Biochemist: Which surface does our binder have to cover? The target is the large ribosomal subunit protein uL29 from a Candidatus Diapherotrites archaeon, and the binder is a nanobody, numbered sequentially along its chain.

Target: MKINEIKAMSEQTLQEQVAIFKADLAREKALVAGGTRPDNPGKIKSVRKTIARLLTVLNAKKREEKIKKNKK

Starting nanobody: QVQLVESGGGLVQAGDSLRLSCAASGRTSGINIMGWFRQAPGKERERVASINMRTGSTDYADSVKGRFTISRDNAKRTLYLQMNTLKPEDTAVYYCAAFGYDANFYWGQGTQVTVSS

In silico complex, binder last:
Amino acid sequence: MKINEIKAMSEQTLQEQVAIFKADLAREKALVAGGTRPDNPGKIKSVRKTIARLLTVLNAKKREEKIKKNKK
Amino acid sequence: QVQLVESGGGLVQAGDSLRLSCAASGRTSGINIMGWFRQAPGKERERVASINMRTGSTDYADSVKGRFTISRDNAKRTLYLQMNTLKPEDTAVYYCAAFGYDANFYWGQGTQVTVSS
């Protein structure tokens, strides 16, 4: 996943995608806790990485907007 | 493993309308977001429009709001971009994109849209 592809998303879209992946993560954790074998053993780690990357870009966009509002 | 194929590009005059299509195949049930991006020569690829496949929520770049409309036909697994009131600055290769639960972006081959004045 290239960082410039994530940067091309809007704040609205990034927030929506974070929510989708967090729900996916919770579902995978529940399957493991219930003793169900996961489809992909590395999926929880991969989803966590994706959430972290999305949040990094989202927070950077929010910080850029804050800086613009503080400059006059 | 999603395949995306764009169509509907071409050469038009300023003020014309054009409708792009993107046919999706493969494991499309895992897609969370679909959208259109464009890239003019010598410029970075930019977002044009996107749709949340879970909610139907749409999002548009400011430069195209009110002129472009993203839509989908779930039965045909097809994404559309209706482009009205086209301007020379809309000239670009337009790419269909999908982002899925596997955290990968899937891209089509692109379709050229050229708007002459």
């Amino acid at each position: 996943m290239k960082i410039n592809e994530i940067k091309a998303m809007s704040e609205q879209t990034l927030q929506e995608q974070v929510a989708i992946f967090k729900a996916d993560l919770a579902r995978e954790k529940a399957l493991v806790a219930g003793g169900t074998r996961p489809d992909n053993p590395g999926k929880i780690k991969s989803v966590r990485k994706t959430i972290a990357r999305l949040l990094t870009v989202l927070n950077a966009k929010k910080r850029e907007e804050k800086i613009k509002k503080n400059k006059k | 493993q999603v395949q995306l194929v764009e169509s509907g590009g071409g050469l038009v005059q300023a003020g014309d309308s054009l409708r792009l299509s993107c046919a999706a195949s493969g494991r499309t049930s895992g897609i969370n977001i679909m959208g259109w991006f464009r890239q003019a020569p010598g410029k970075e690829r930019e977002r044009v429009a996107s749709i949340n496949m879970r909610t139907g929520s749409t999002d548009y770049a400011d430069s195209v709001k009110g002129r472009f409309t993203i839509s989908r036909d779930n039965a045909k697994r097809t994404l559309y971009l209706q482009m009205n009131t086209l301007k020379p600055e809309d000239t670009a290769v337009y790419y269909c994109a999908a982002f899925g639960y596997d955290a990968n972006f899937y891209w089509g081959q692109g379709t050229q849209v050229t708007v002459s004045s």

Structural biologist: A mostly helical surface near the target's N-terminus, though the starting nanobody cannot be placed on it reliably. Every structure and binding verdict here comes from computation, with nothing measured. We compare each design with the reference, meaning the best so far.

Biochemist: Take arginine in place of the binder's Ala103, in CDR3, which has no dependable contacts. What is the predicted effect on binding?

Structural biologist: None. The placement stays uncertain, so we learn little about this position.

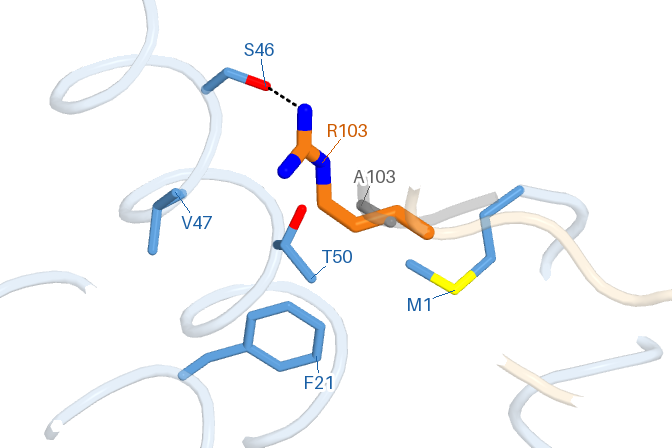
Arginine in place of Ala103 near target Met1, Phe21 and Thr50, with the old side chain gray, the new one orange and target residues blue. The close-ups each come from a single predicted structure, whose polar contacts are dashed; some don't hold up in repeat predictions, and the text doesn't count them.

Biochemist: Does tyrosine in place of that same Ala103 leave predicted binding intact?

Structural biologist: Yes, essentially untouched. An aromatic ring settles the complex no more than a positive charge does.

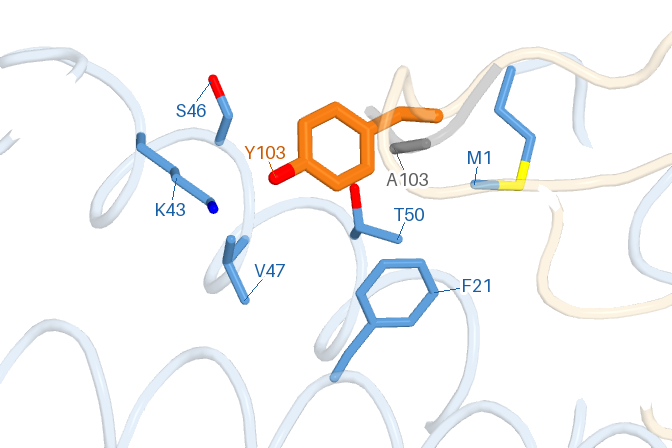
Tyrosine in place of Ala103, with target Met1, Phe21, Lys43 and Thr50.

Biochemist: In CDR2, Asp59 has no established partner either. How does tyrosine in its place stack up against the reference?

Structural biologist: Behind it in predicted binding. Neither model is firm enough to show why.

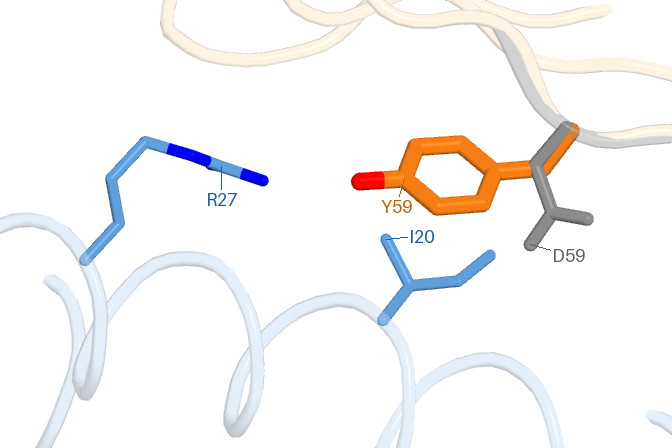
Tyrosine in place of Asp59 near target Ile20 and Arg27, with the old binder laid onto the new pose.

Biochemist: Phe99 in CDR3 is similarly unplaced. Does arginine in its place make a weaker or stronger partner?

Structural biologist: Weaker, the prediction suggests. Trading a hydrophobic ring for a charge may be costly, but there are no reliable contacts to confirm that.

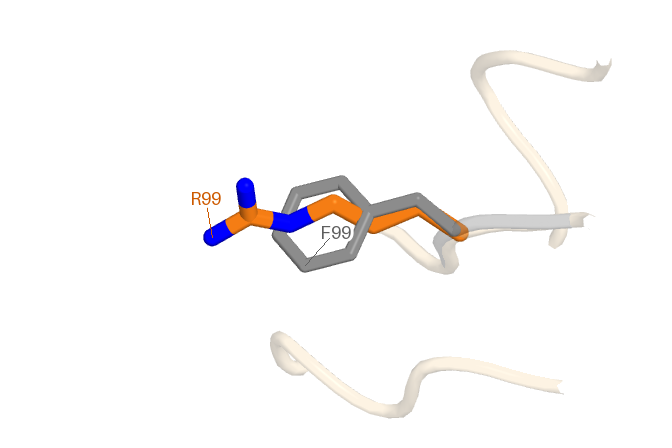
Arginine in place of Phe99, with the old binder laid onto the new pose and no target residue close enough to draw.

Biochemist: Is arginine in place of Ser50, a CDR2 residue with no defined contacts yet, likely to harm binding?

Structural biologist: Yes, it is predicted to be harmful. The complex remains unresolved, so crowding by the longer side chain is only a guess.

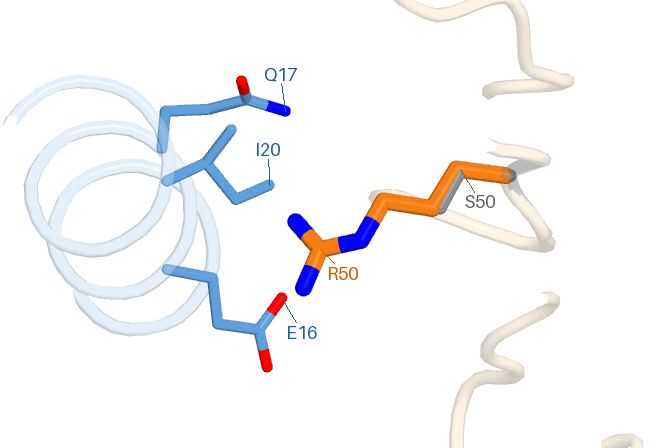
Arginine in place of Ser50 near target Glu16, Gln17 and Ile20, with the old binder laid onto the new pose.

Biochemist: Gly100 in CDR3 also lacks a known partner. Is valine in its place bad news?

Structural biologist: Yes, bad news for modelled binding. No trustworthy interface emerges, though a branched side chain might restrict the loop awkwardly.

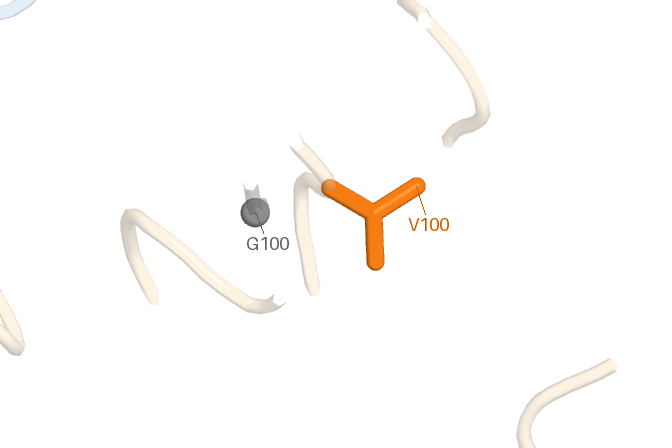
Valine in place of Gly100, with no target residue close enough to draw.

Biochemist: Now glutamine in place of Asn32, in CDR1, again without firm contacts. A verdict on the computed effect?

Structural biologist: Decline. The amide reaches one carbon farther, but the models are too uncertain to explain why that matters.

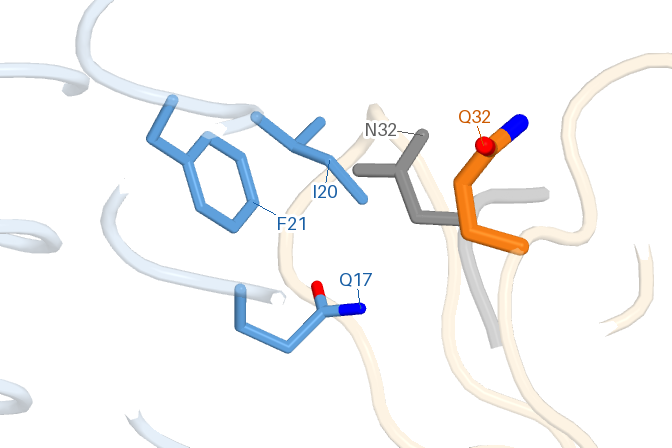
Glutamine in place of Asn32, with target Gln17, Ile20 and Phe21.

Biochemist: Tyr101 in CDR3 has no settled contacts. Does methionine in its place leave binding intact?

Structural biologist: Yes, and predicted binding improves greatly. The nanobody now has a credible pose, with Met101 against the target's Ile20, Phe21 and Asp24. A flexible, nonpolar chain probably fits this largely hydrophobic patch better than a rigid ring. This design becomes the reference.

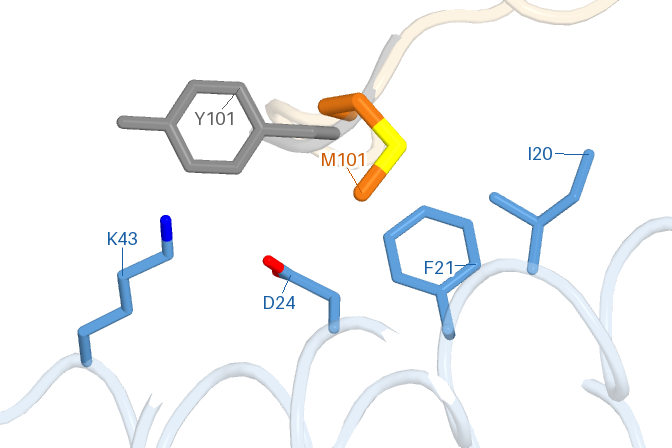
Methionine in place of Tyr101, with target Ile20, Phe21, Asp24 and Lys43.

Biochemist: In that reference, CDR3's Phe105 rests against target Met1, Glu5, Ile6 and Met9. How does leucine in its place compare?

Structural biologist: Far behind in the prediction, and the pose becomes unreliable. Leucine is hydrophobic too, so this patch seems to need the ring's size or flat shape.

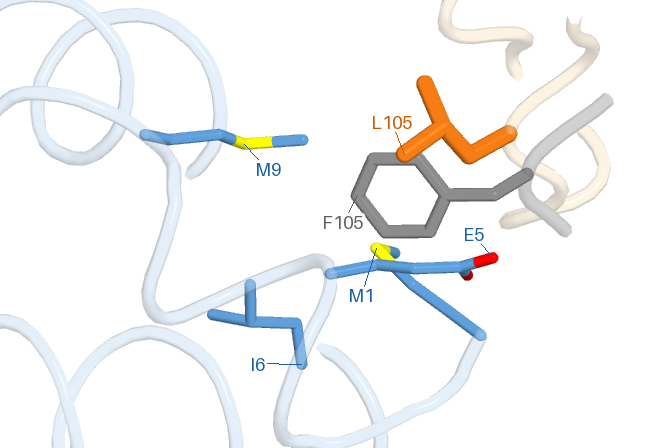
Leucine in place of Phe105, with target Met1, Glu5, Ile6 and Met9.

Biochemist: The binder's Asn32 now hydrogen-bonds to target Gln17 and touches Ile20. Is the design with serine in its place weaker or stronger?

Structural biologist: Apparently neither, as modelled. Serine keeps both interactions, so a small polar substitute seems adequate in this background. The reference retains asparagine.

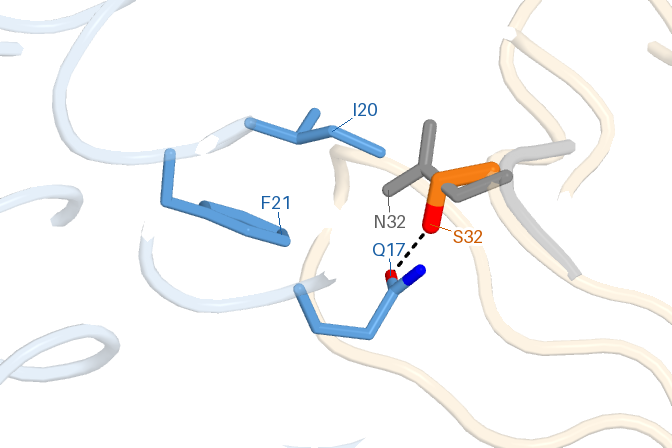
Serine in place of Asn32, with target Gln17, Ile20 and Phe21.

Biochemist: Its neighbor Ile33 lies against target Thr13 and Gln17. Is asparagine in place of Ile33 likely to be harmful?

Structural biologist: No, the prediction is that it helps. Asn33 only grazes those two residues, so added contact cannot be the reason. Perhaps a polar side chain sits more comfortably beside them. The new reference carries Asn33 and Met101.

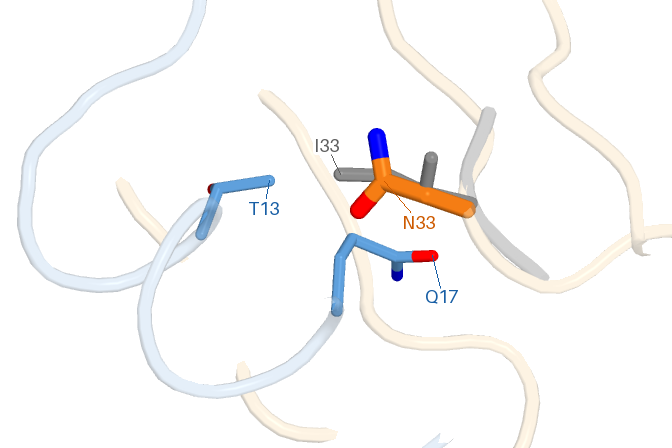
Asparagine in place of Ile33, with target Thr13 and Gln17.

Biochemist: Asn32 still bonds to target Gln17 and touches Ile20. On this reference, is serine in place of Asn32 bad news?

Structural biologist: Yes, very bad news for predicted binding, with no dependable pose left. The same mutation is tolerated beside Ile33, so the lighter contact from Asn33 may leave CDR1 more reliant on Asn32.

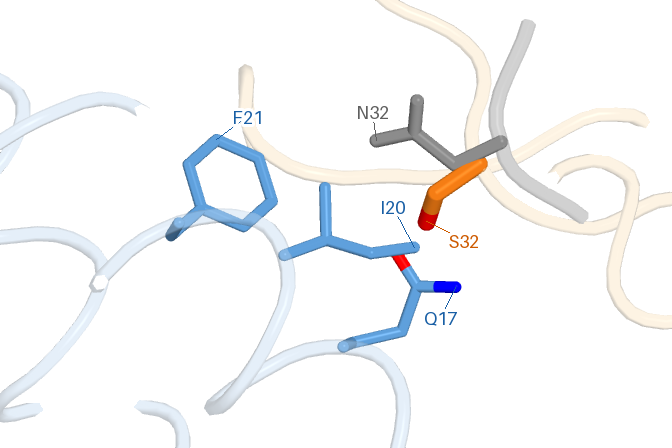
Serine in place of Asn32, with the variant laid onto the earlier design's pose near target Gln17, Ile20 and Phe21.

Biochemist: The binder's Asp59 now hydrogen-bonds to target Ser10 and touches Gln12. What is predicted for tyrosine in its place?

Structural biologist: Decline. The nanobody sits differently, and Tyr59 finds no lasting partner. A short carboxylate probably suits the serine hydroxyl better than a bulky ring does.

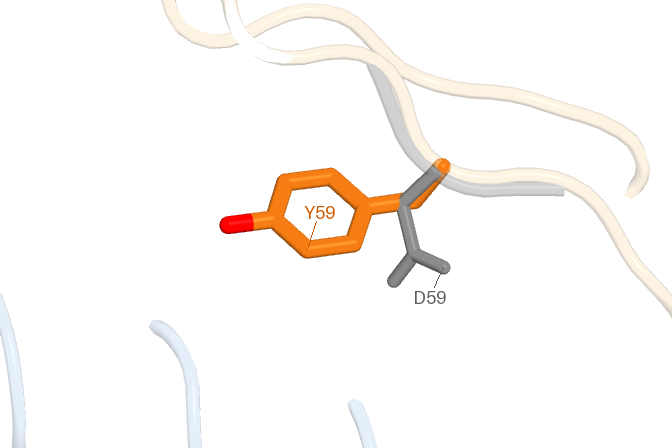
Tyrosine in place of Asp59, with the old binder laid onto the new pose and no target residue close enough to draw.

Biochemist: The binder's Phe99 nestles among target Met1, Met9, Gln17 and Phe21. Does tyrosine in its place leave binding intact?

Structural biologist: No, it severely impairs modelled binding, and the placement turns uncertain. The only addition is a hydroxyl, which may be hard to bury in such hydrophobic surroundings.

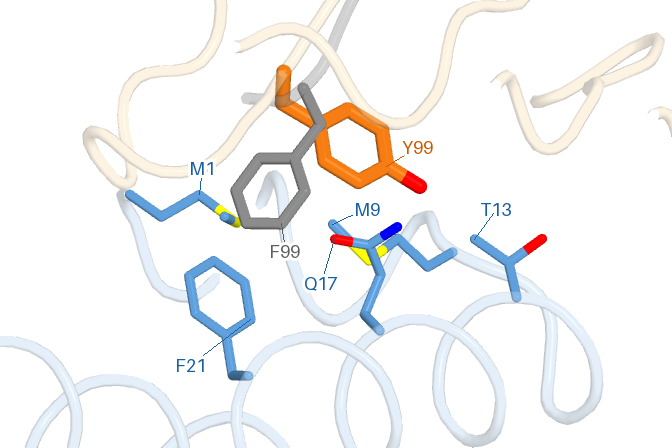
Tyrosine in place of Phe99, with target Met1, Met9, Thr13, Gln17 and Phe21.

Biochemist: The binder's Gly100 just brushes target Phe21. Where does alanine in its place stand against the reference?

Structural biologist: Ahead of it in predicted binding. Ala100 makes equally little contact, but neighboring Phe99 now reaches target Leu54. A methyl may steady the loop without valine's bulk, although valine comes from a different background. Ala100 joins Asn33 and Met101 in the reference.

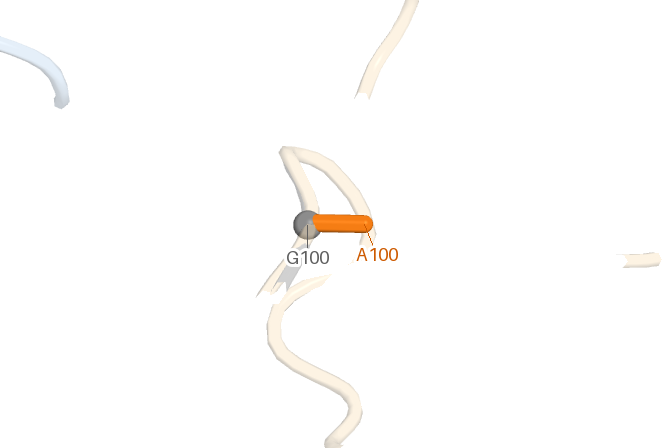
Alanine in place of Gly100, with no target residue close enough to draw.

Biochemist: What about alanine in place of Asn32, which retains its bond to target Gln17 and its contact with Ile20? Weaker or stronger?

Structural biologist: Much weaker, it appears from the models, and the pose is no longer credible. Alanine cannot form a side-chain hydrogen bond. Since serine also does badly beside Asn33, asparagine's particular reach probably matters as well.

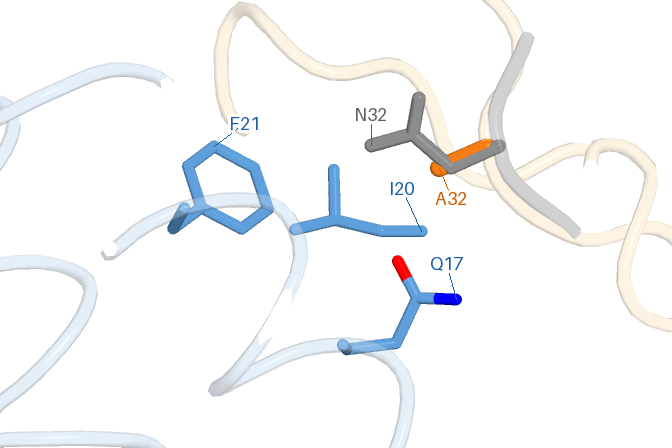
Alanine in place of Asn32, with the variant laid onto the earlier design's pose near target Gln17, Ile20 and Phe21.

Biochemist: With Ala100 present, Phe99 touches target Met1, Met9, Gln17, Phe21 and Leu54. Is tyrosine in place of Phe99 likely to be harmful here?

Structural biologist: Yes, it is expected to harm binding, though less drastically than before. Tyr99 loses Leu54 while keeping the other contacts, and the binder's Ala103 loses target Met1. The hydroxyl seems to disturb the local fit, consistent with a preference for a nonpolar ring.

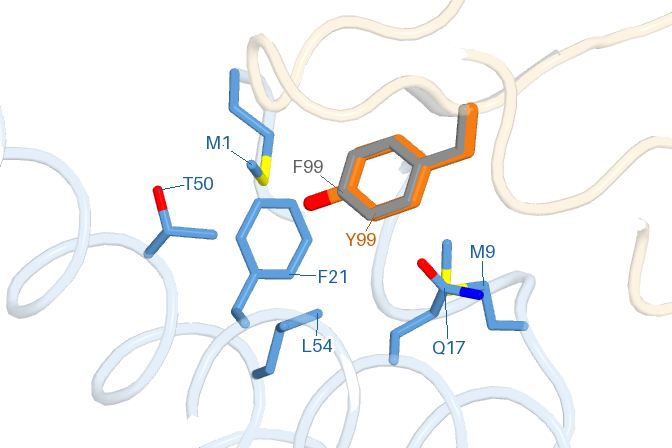
Tyrosine in place of Phe99, with target Met1, Met9, Gln17, Phe21, Thr50 and Leu54.

Biochemist: Arg54 in the binder's CDR2 leans on target Ile20. Is lysine in its place bad news?

Structural biologist: No, neither good nor bad in the prediction. Lysine also meets Ile20, presumably because either residue offers a long hydrocarbon stem. Arg54 stays.

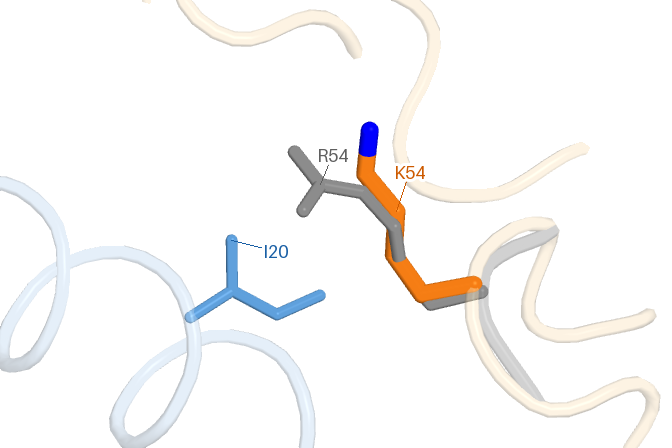
Lysine in place of Arg54, with target Ile20.

Biochemist: So which design is best overall?

Structural biologist: The one with asparagine in place of Ile33, alanine in place of Gly100 and methionine in place of Tyr101. Its predicted binding is far better than the start's, with moderate confidence in the interface.

Final nanobody: QVQLVESGGGLVQAGDSLRLSCAASGRTSGINNMGWFRQAPGKERERVASINMRTGSTDYADSVKGRFTISRDNAKRTLYLQMNTLKPEDTAVYYCAAFAMDANFYWGQGTQVTVSS

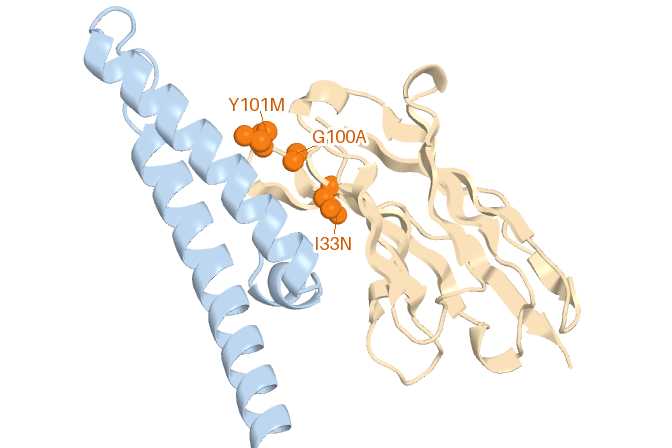
The whole final complex, with the target pale blue, the binder pale orange and side chains that differ from the start as orange spheres.

Biochemist: What does this target want from a binder?

Structural biologist: The predictions favor hydrophobic CDR3 side chains of particular shapes. Phe99 and Phe105 cover the patch around target Met1 and Met9, flexible Met101 lies over Ile20 and Phe21, and small Ala100 seems to support the loop.

Beside that, they favor short polar side chains, with binder Asn32 bonding to target Gln17, Asp59 bonding to Ser10, and Asn33 near Thr13. The model also has binder Ser50, Asn52, Ser57 and Thr58 hydrogen-bonding along target Gln12, Thr13 and Glu16, and framework Trp107 bonding to Glu5, though these bonds are not tested individually. Binder position 54 accepts arginine or lysine.

In the binder, the predictions argue against tyrosine at 59, 99 or 101, arginine at 50 or 99, valine at 100, leucine at 105, and replacing Asn32, especially once Asn33 is beside it.